An arginine projects from one helix of the target, a tetratricopeptide repeat protein, and meets a cluster of acidic side chains on a 63-residue helical minibinder. The structures and binding effects described here may be plausible, but all are computed and none is measured.

Target sequence: MAAKPLPPEIAEAFQAHTLRARTAWKAGDIAAAEADYLAAWALLPEPKLAYDRAQSMTGGLVKFFRDTHQPAKARPWLERMREAYGPADGTGHVEFMAATVDHEAGDLDAAYRGFHAQYQRFKKRPFEGEDPKYLAFYLKRASGG

Starting binder: MMDEQLIEILQRLRRAFEKIVKLIDYMKKNPDSVTEKDVLKLEEYLDEFADEFRRLERYLASR

Predicted structure:
Amino acid sequence: MAAKPLPPEIAEAFQAHTLRARTAWKAGDIAAAEADYLAAWALLPEPKLAYDRAQSMTGGLVKFFRDTHQPAKARPWLERMREAYGPADGTGHVEFMAATVDHEAGDLDAAYRGFHAQYQRFKKRPFEGEDPKYLAFYLKRASGG
Amino acid sequence: MMDEQLIEILQRLRRAFEKIVKLIDYMKKNPDSVTEKDVLKLEEYLDEFADEFRRLERYLASR
Repeated sequence: MAAKPLPPEIAEAFQAHTLRARTAWKAGDIAAAEADYLAAWALLPEPKLAYDRAQSMTGGLVKFFRDTHQPAKARPWLERMREAYGPADGTGHVEFMAATVDHEAGDLDAAYRGFHAQYQRFKKRPFEGEDPKYLAFYLKRASGG
Repeated sequence: MMDEQLIEILQRLRRAFEKIVKLIDYMKKNPDSVTEKDVLKLEEYLDEFADEFRRLERYLASR
């Protein structure tokens, strides 16, 4: 079933929070950015994952916590992301993100296994447009390093 | 079925793209009214589109 748009009043309030969060993140105020992203999430009606914006936001929050050096906080959002995209997601998108979170958490054996599974299916494609450190890490470990 | 996931991806792409087009059309018609907030909105919509476009690429590669 296709996800639906937020009601207009909620959509407006939701976006006010996400824009404040983006501004705070650009200014280096990670705590304020986090607070605004979570406030946006809290505005979503139940069931939250029925909404298009909620589905994309799960991935956005994984990236936020990963890229602000909080991989432990990213893990619950990975599980919500997995729910949002479903168990039959043939793209490998969630699994690639999971491997990047493992890498940033220092779980390098798990990160390698996740990246290896993606590389076997897609070669370099999932790594394109991502931080080049992930492909470099994978290729070094794959060569025996 | 494969077509169901592809249709979902294309619907999400279309929705993100429509927001981008509408915002750009607004900015074109109202250039003196454009603010930094409009640029942040555009950035947000572009991120949504790019994420879903990567899902499309991977989906097609997996078939």

That arginine is target R22. The binder's second helix supplies most of the interface, with help from its first. Every replacement is in the binder, and each design is made from, and compared with, the best design so far.

Problem: Q11, in the first helix, only grazes target A2. What does Q11N do?

Solution: Predicted binding is about the same, and Q11 stays. The shorter asparagine makes no lasting contact, but there was probably little to lose.

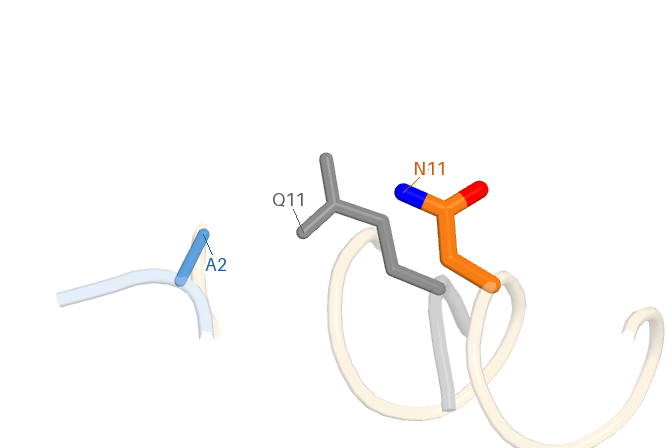
Q11N near target A2, with the old side chain gray, the new one orange and target residues blue. These views use one predicted model apiece and draw its polar contacts as dashes; the text goes by what most predictions agree on, which may be fewer bonds.

Problem: R12 in the first helix hydrogen-bonds to target Q55, and D51 in the second forms a salt bridge with target K63. How does R12Y+D51F fare?

Solution: It is expected to be a weaker binder and is dropped. No reliable bound arrangement emerges. Trading charged partners for aromatic rings may suit these polar spots poorly, though neither replacement can be blamed alone.

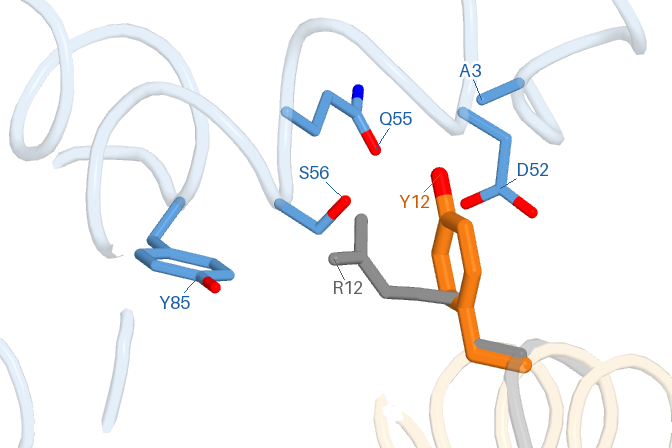
R12Y laid onto the earlier design's pose, with target A3, D52, Q55, S56 and Y85.

Problem: Y45, in the second helix, hydrogen-bonds to target Q15. What follows from Y45L?

Solution: Predicted binding is weaker, so tyrosine stays. The binder's placement becomes uncertain, perhaps because leucine has no hydroxyl to offer the glutamine.

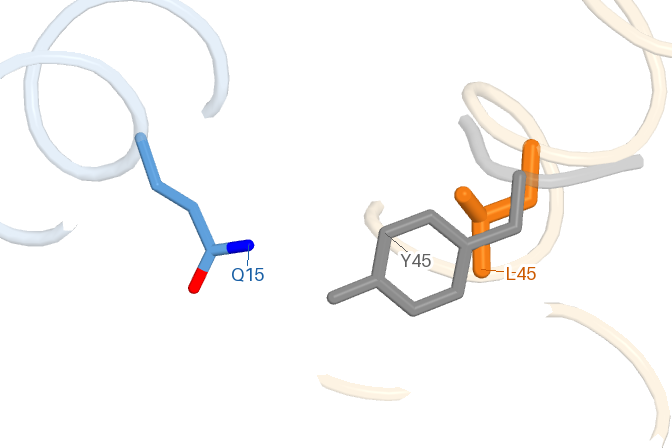
Y45L beside target Q15.

Problem: Binder R15, in the first helix, rests against target D52 and forms a salt bridge with it. What is the effect of R15M?

Solution: The replacement is computed to be favorable and is carried forward. Methionine still lies against D52, while binder K19 takes over the salt bridge. A flexible, uncharged chain may supply the packing while leaving the charge pairing to its neighbor.

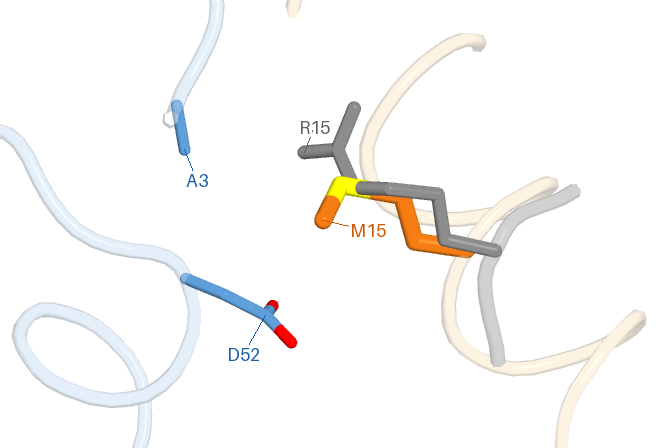
R15M with target A3 and D52.

Problem: R58, late in the second helix, lies against target T91, H93 and P126 and hydrogen-bonds to H93. What happens with R58F?

Solution: Predicted binding is stronger, and this becomes the best design so far. The ring settles against target G92, H93, F122 and P126, and binder R54 gains a salt bridge to target E130. This patch of rings and backbone probably rewards a flat, nonpolar surface more than a hydrogen bond.

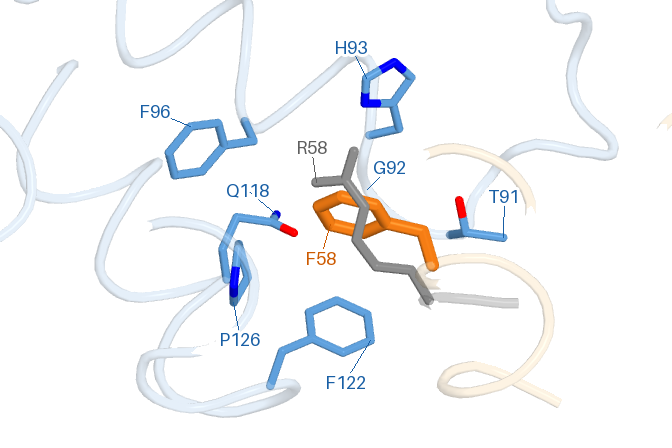
R58F among target T91, G92, H93, F96, F122 and P126.

Problem: E44, midway along the second helix, hydrogen-bonds to target Q15 and T18 and forms salt bridges with target R22 and R53. How does E44N compare?

Solution: The design is expected to be a much weaker binder and is discarded. Asparagine hydrogen-bonds to T18 and R22, but the salt bridges and the bond to Q15 are gone. Between these arginines, glutamate's charge and reach both seem to matter.

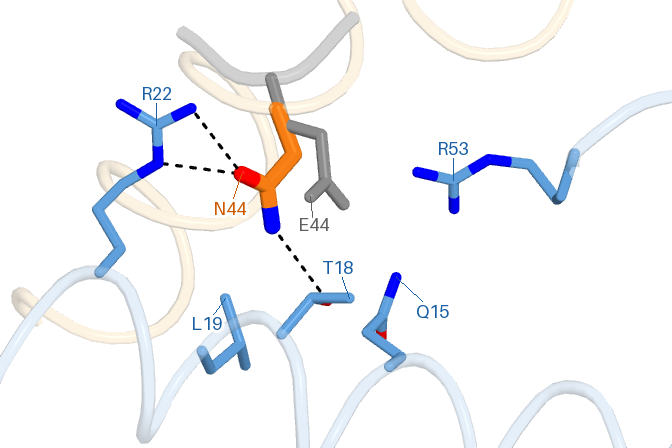
E44N with target Q15, T18, R22 and R53.

Problem: Binder M15 lies against target D52. What does M15H bring?

Solution: The replacement is computed to be unfavorable, so methionine remains. Histidine scarcely reaches D52, and binder K19 loses its salt bridge there. The shorter, stiffer side chain probably fills this space less well.

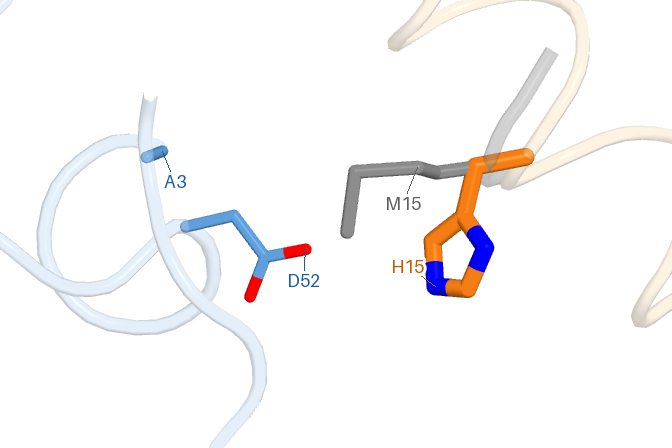
M15H with target A3 and D52.

Problem: In the second helix, D47 forms a salt bridge with target R22, and Y59 brushes target T91. What comes of D47W+Y59S?

Solution: Predicted binding is weaker, and neither replacement is kept. Tryptophan lies against target S56, G59 and G60, while serine finds no stable partner. Binder D47 and E44 no longer pair with R22, nor binder D51 with target K63. The new packing may not repay those salt bridges, though the serine could also contribute.

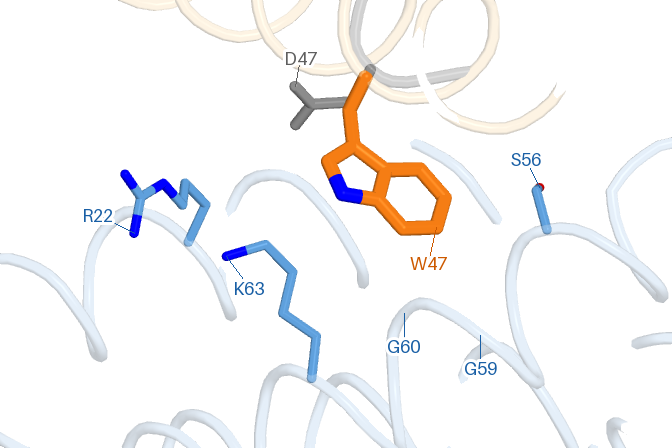
D47W with target R22, S56, G59, G60 and K63.

Problem: E43 pairs with target R22 and K26, next to E44 and its links to target Q15, T18, R22 and R53. What does E43Y+E44Y do?

Solution: The pair is computed to be strongly unfavorable and is set aside. No trustworthy pose is found. Bulky, neutral rings are presumably a poor match for this positively charged surface.

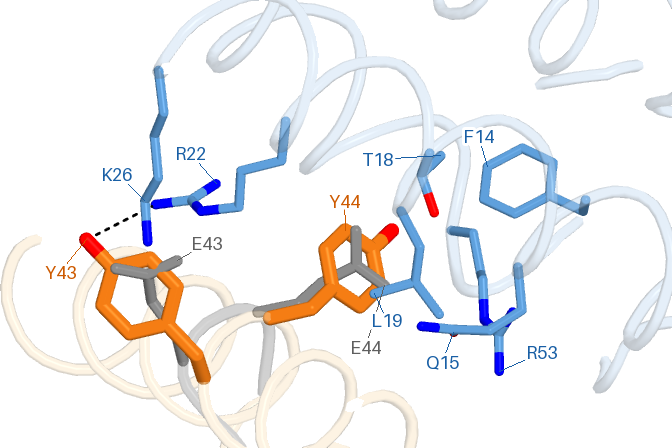
E43Y+E44Y facing target Q15, T18, R22, K26 and R53.

Problem: K37, early in the second helix, leans on target L19. How does K37I fare?

Solution: Predicted binding is essentially unchanged, and lysine is retained. Isoleucine only skims L19, which suggests that this outlying contact contributes little.

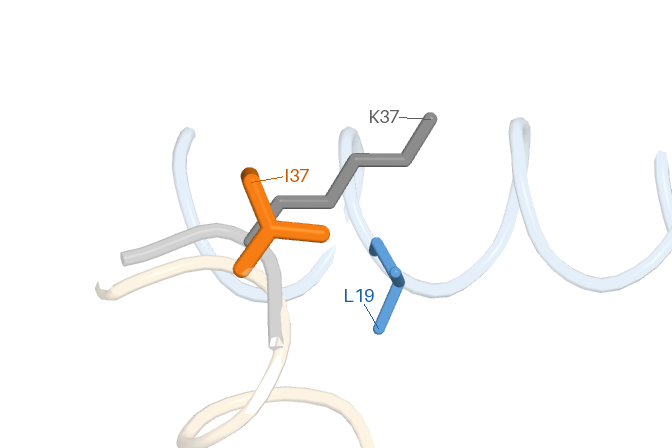
K37I beside target L19.

Problem: In the first helix, E8 lightly touches target M1 and Q55, and R12 now rests on Q55. What is the result of E8Q+R12A?

Solution: This design is expected to be a weaker binder and is not kept. Glutamine grazes target M1, A2 and A3, and alanine loses touch with the target. Salt bridges from binder K19 to target D52 and binder E44 to target R22 also vanish. R12 may help seat the helix, but it is never replaced alone.

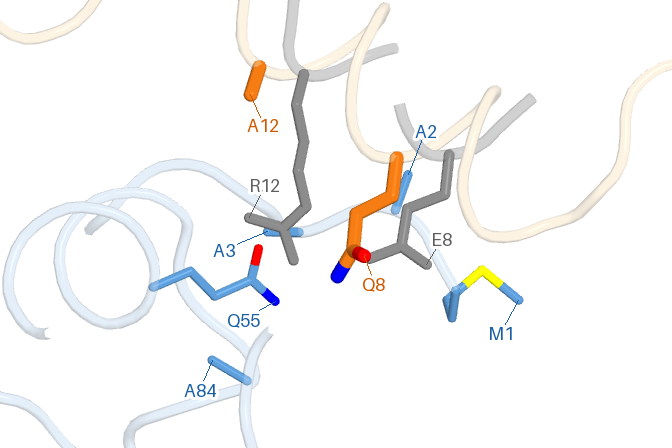
E8Q+R12A with target M1, A2, A3, Q55 and A84.

Problem: K41, in the second helix, lies against target Q15 and L19, and F58 against target G92, H93, F122 and P126. What about K41L+F58K?

Solution: Predicted binding is much weaker, and both are dropped. Leucine keeps the same neighbors. The new lysine hydrogen-bonds to H93 and pairs with target E130, but leaves G92 and F122. Losing the ring is a likely cause, although the leucine may share the cost.

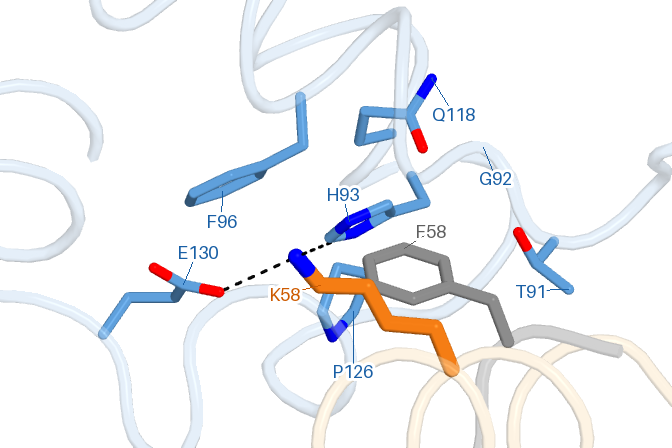
F58K with target T91, G92, H93, P126 and E130.

Problem: Y45 hydrogen-bonds to target Q15, while R54, further along the same helix, bonds to the backbone of target P126 and pairs with target E130. What does Y45L+R54K give?

Solution: The combination is computed to be strongly unfavorable and is abandoned. Lysine preserves arginine's links and adds one to the backbone of target E128. Leucine makes no steady contact, and binder E44 also loses its bond to Q15. Since Y45L alone weakened predicted binding earlier, it probably explains at least part of the loss.

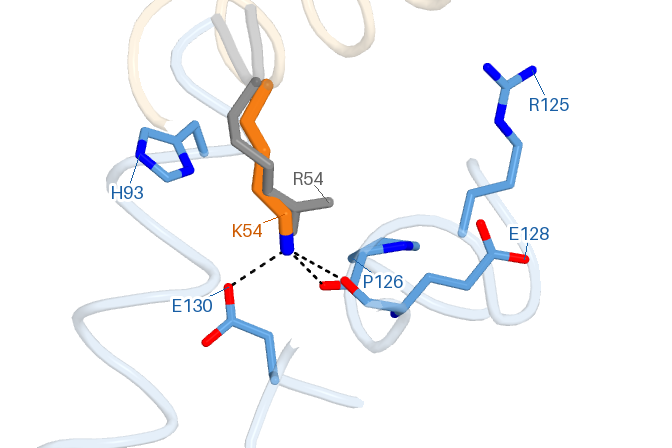
R54K with target H93, P126, E128 and E130.

Problem: F58 sits against target G92, H93, F122 and P126. What happens with F58N alone?

Solution: The result is expected to be a far weaker binder, so phenylalanine stays. Asparagine bonds to the backbone of target T91 and touches F122, but gives up G92, H93 and P126. A small polar group apparently cannot stand in for a broad ring here.

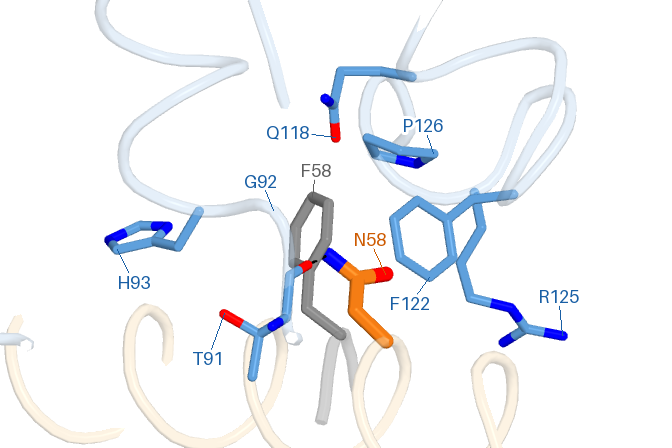
F58N with target T91, G92, H93, F122 and P126.

Problem: R54 reaches the backbone of target P126 and the charge of target E130, a helical turn from F58 and its patch around target H93. How does R54K+F58W compare?

Solution: Predicted binding is stronger, and both replacements are carried forward. Lysine keeps the E130 salt bridge and bonds to the backbone of target E128. Tryptophan covers everything phenylalanine did, plus target T91, F96 and Q118. The larger ring plausibly fills the patch better, but neither replacement is tested alone, so the credit belongs to the pair.

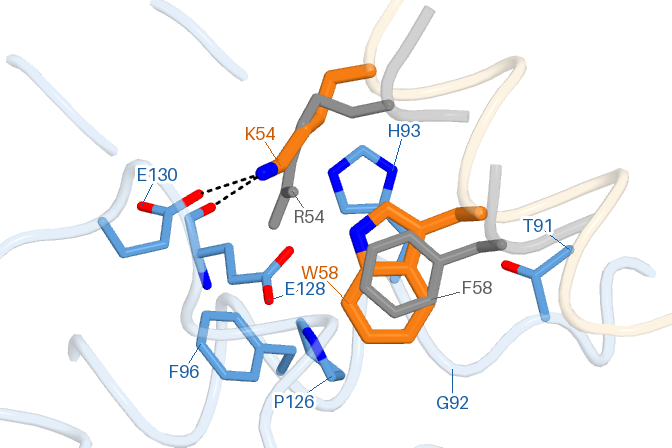
R54K+F58W with target T91, G92, H93, F96, P126, E128 and E130.

Problem: Y59 now rests on target T91. What is the effect of Y59L?

Solution: The replacement is computed to be unfavorable, and tyrosine remains. Leucine also rests on T91, and the distant salt bridge from binder K19 to target D52 disappears. The local contacts do not explain the result.

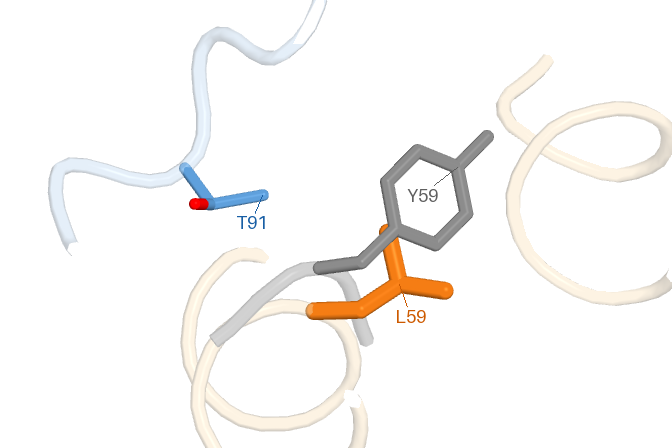
Y59L beside target T91.

Problem: E57, late in the second helix, has no lasting contact with the target. What does E57W do?

Solution: Predicted binding stays about level, and the replacement is not adopted. Tryptophan lies against target F122, R125 and P126, so added contact need not bring a predicted gain. Why it brings none here is unclear.

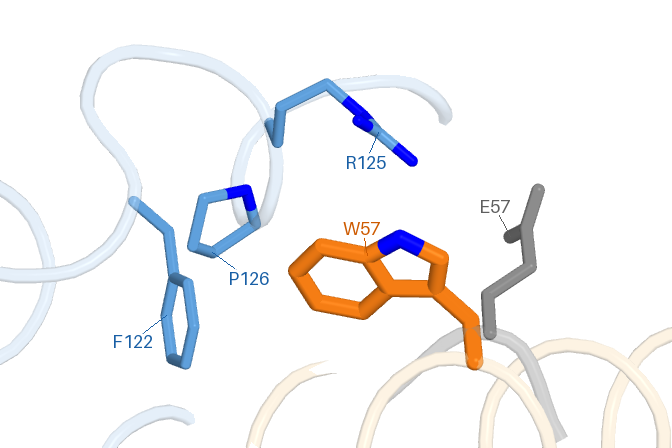
E57W with target F122, R125 and P126.

The best design overall carries R15M+R54K+R58W relative to the start. Its interface is modelled with confidence, and it is expected to be a much stronger binder than the starting design.

Final binder: MMDEQLIEILQRLRMAFEKIVKLIDYMKKNPDSVTEKDVLKLEEYLDEFADEFKRLEWYLASR

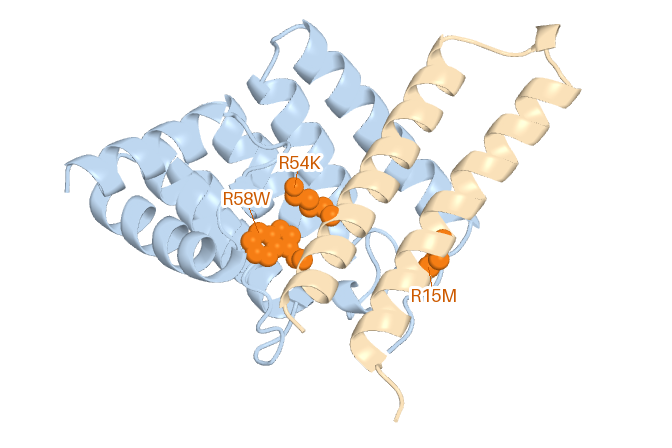
The final complex, with the target pale blue, the binder pale orange and the side chains that differ from the start as orange spheres.

The predictions favor a binder that matches two different surfaces. For the target patch around G92, H93, F96, F122 and P126, they favor a large aromatic ring at binder position 58, best seen with tryptophan alongside a lysine at 54 that pairs with target E130. For the basic surface of target R22, K26 and R53, they favor glutamate at binder position 44, probably supported by the acids at 43 and 47.

Elsewhere on the binder, they favor tyrosine at 45 to bond with target Q15, tyrosine over leucine at 59, and methionine at 15 beside a lysine at 19 that pairs with target D52. R12 and D51 seem worth keeping, though that evidence comes only from paired replacements. The replacements tried at 11, 37 and 57 make little predicted difference. The predictions argue against small polar or charged side chains at 58, histidine at 15, leucine at 45, and giving up the acidic cluster's salt bridges for neutral or bulky groups.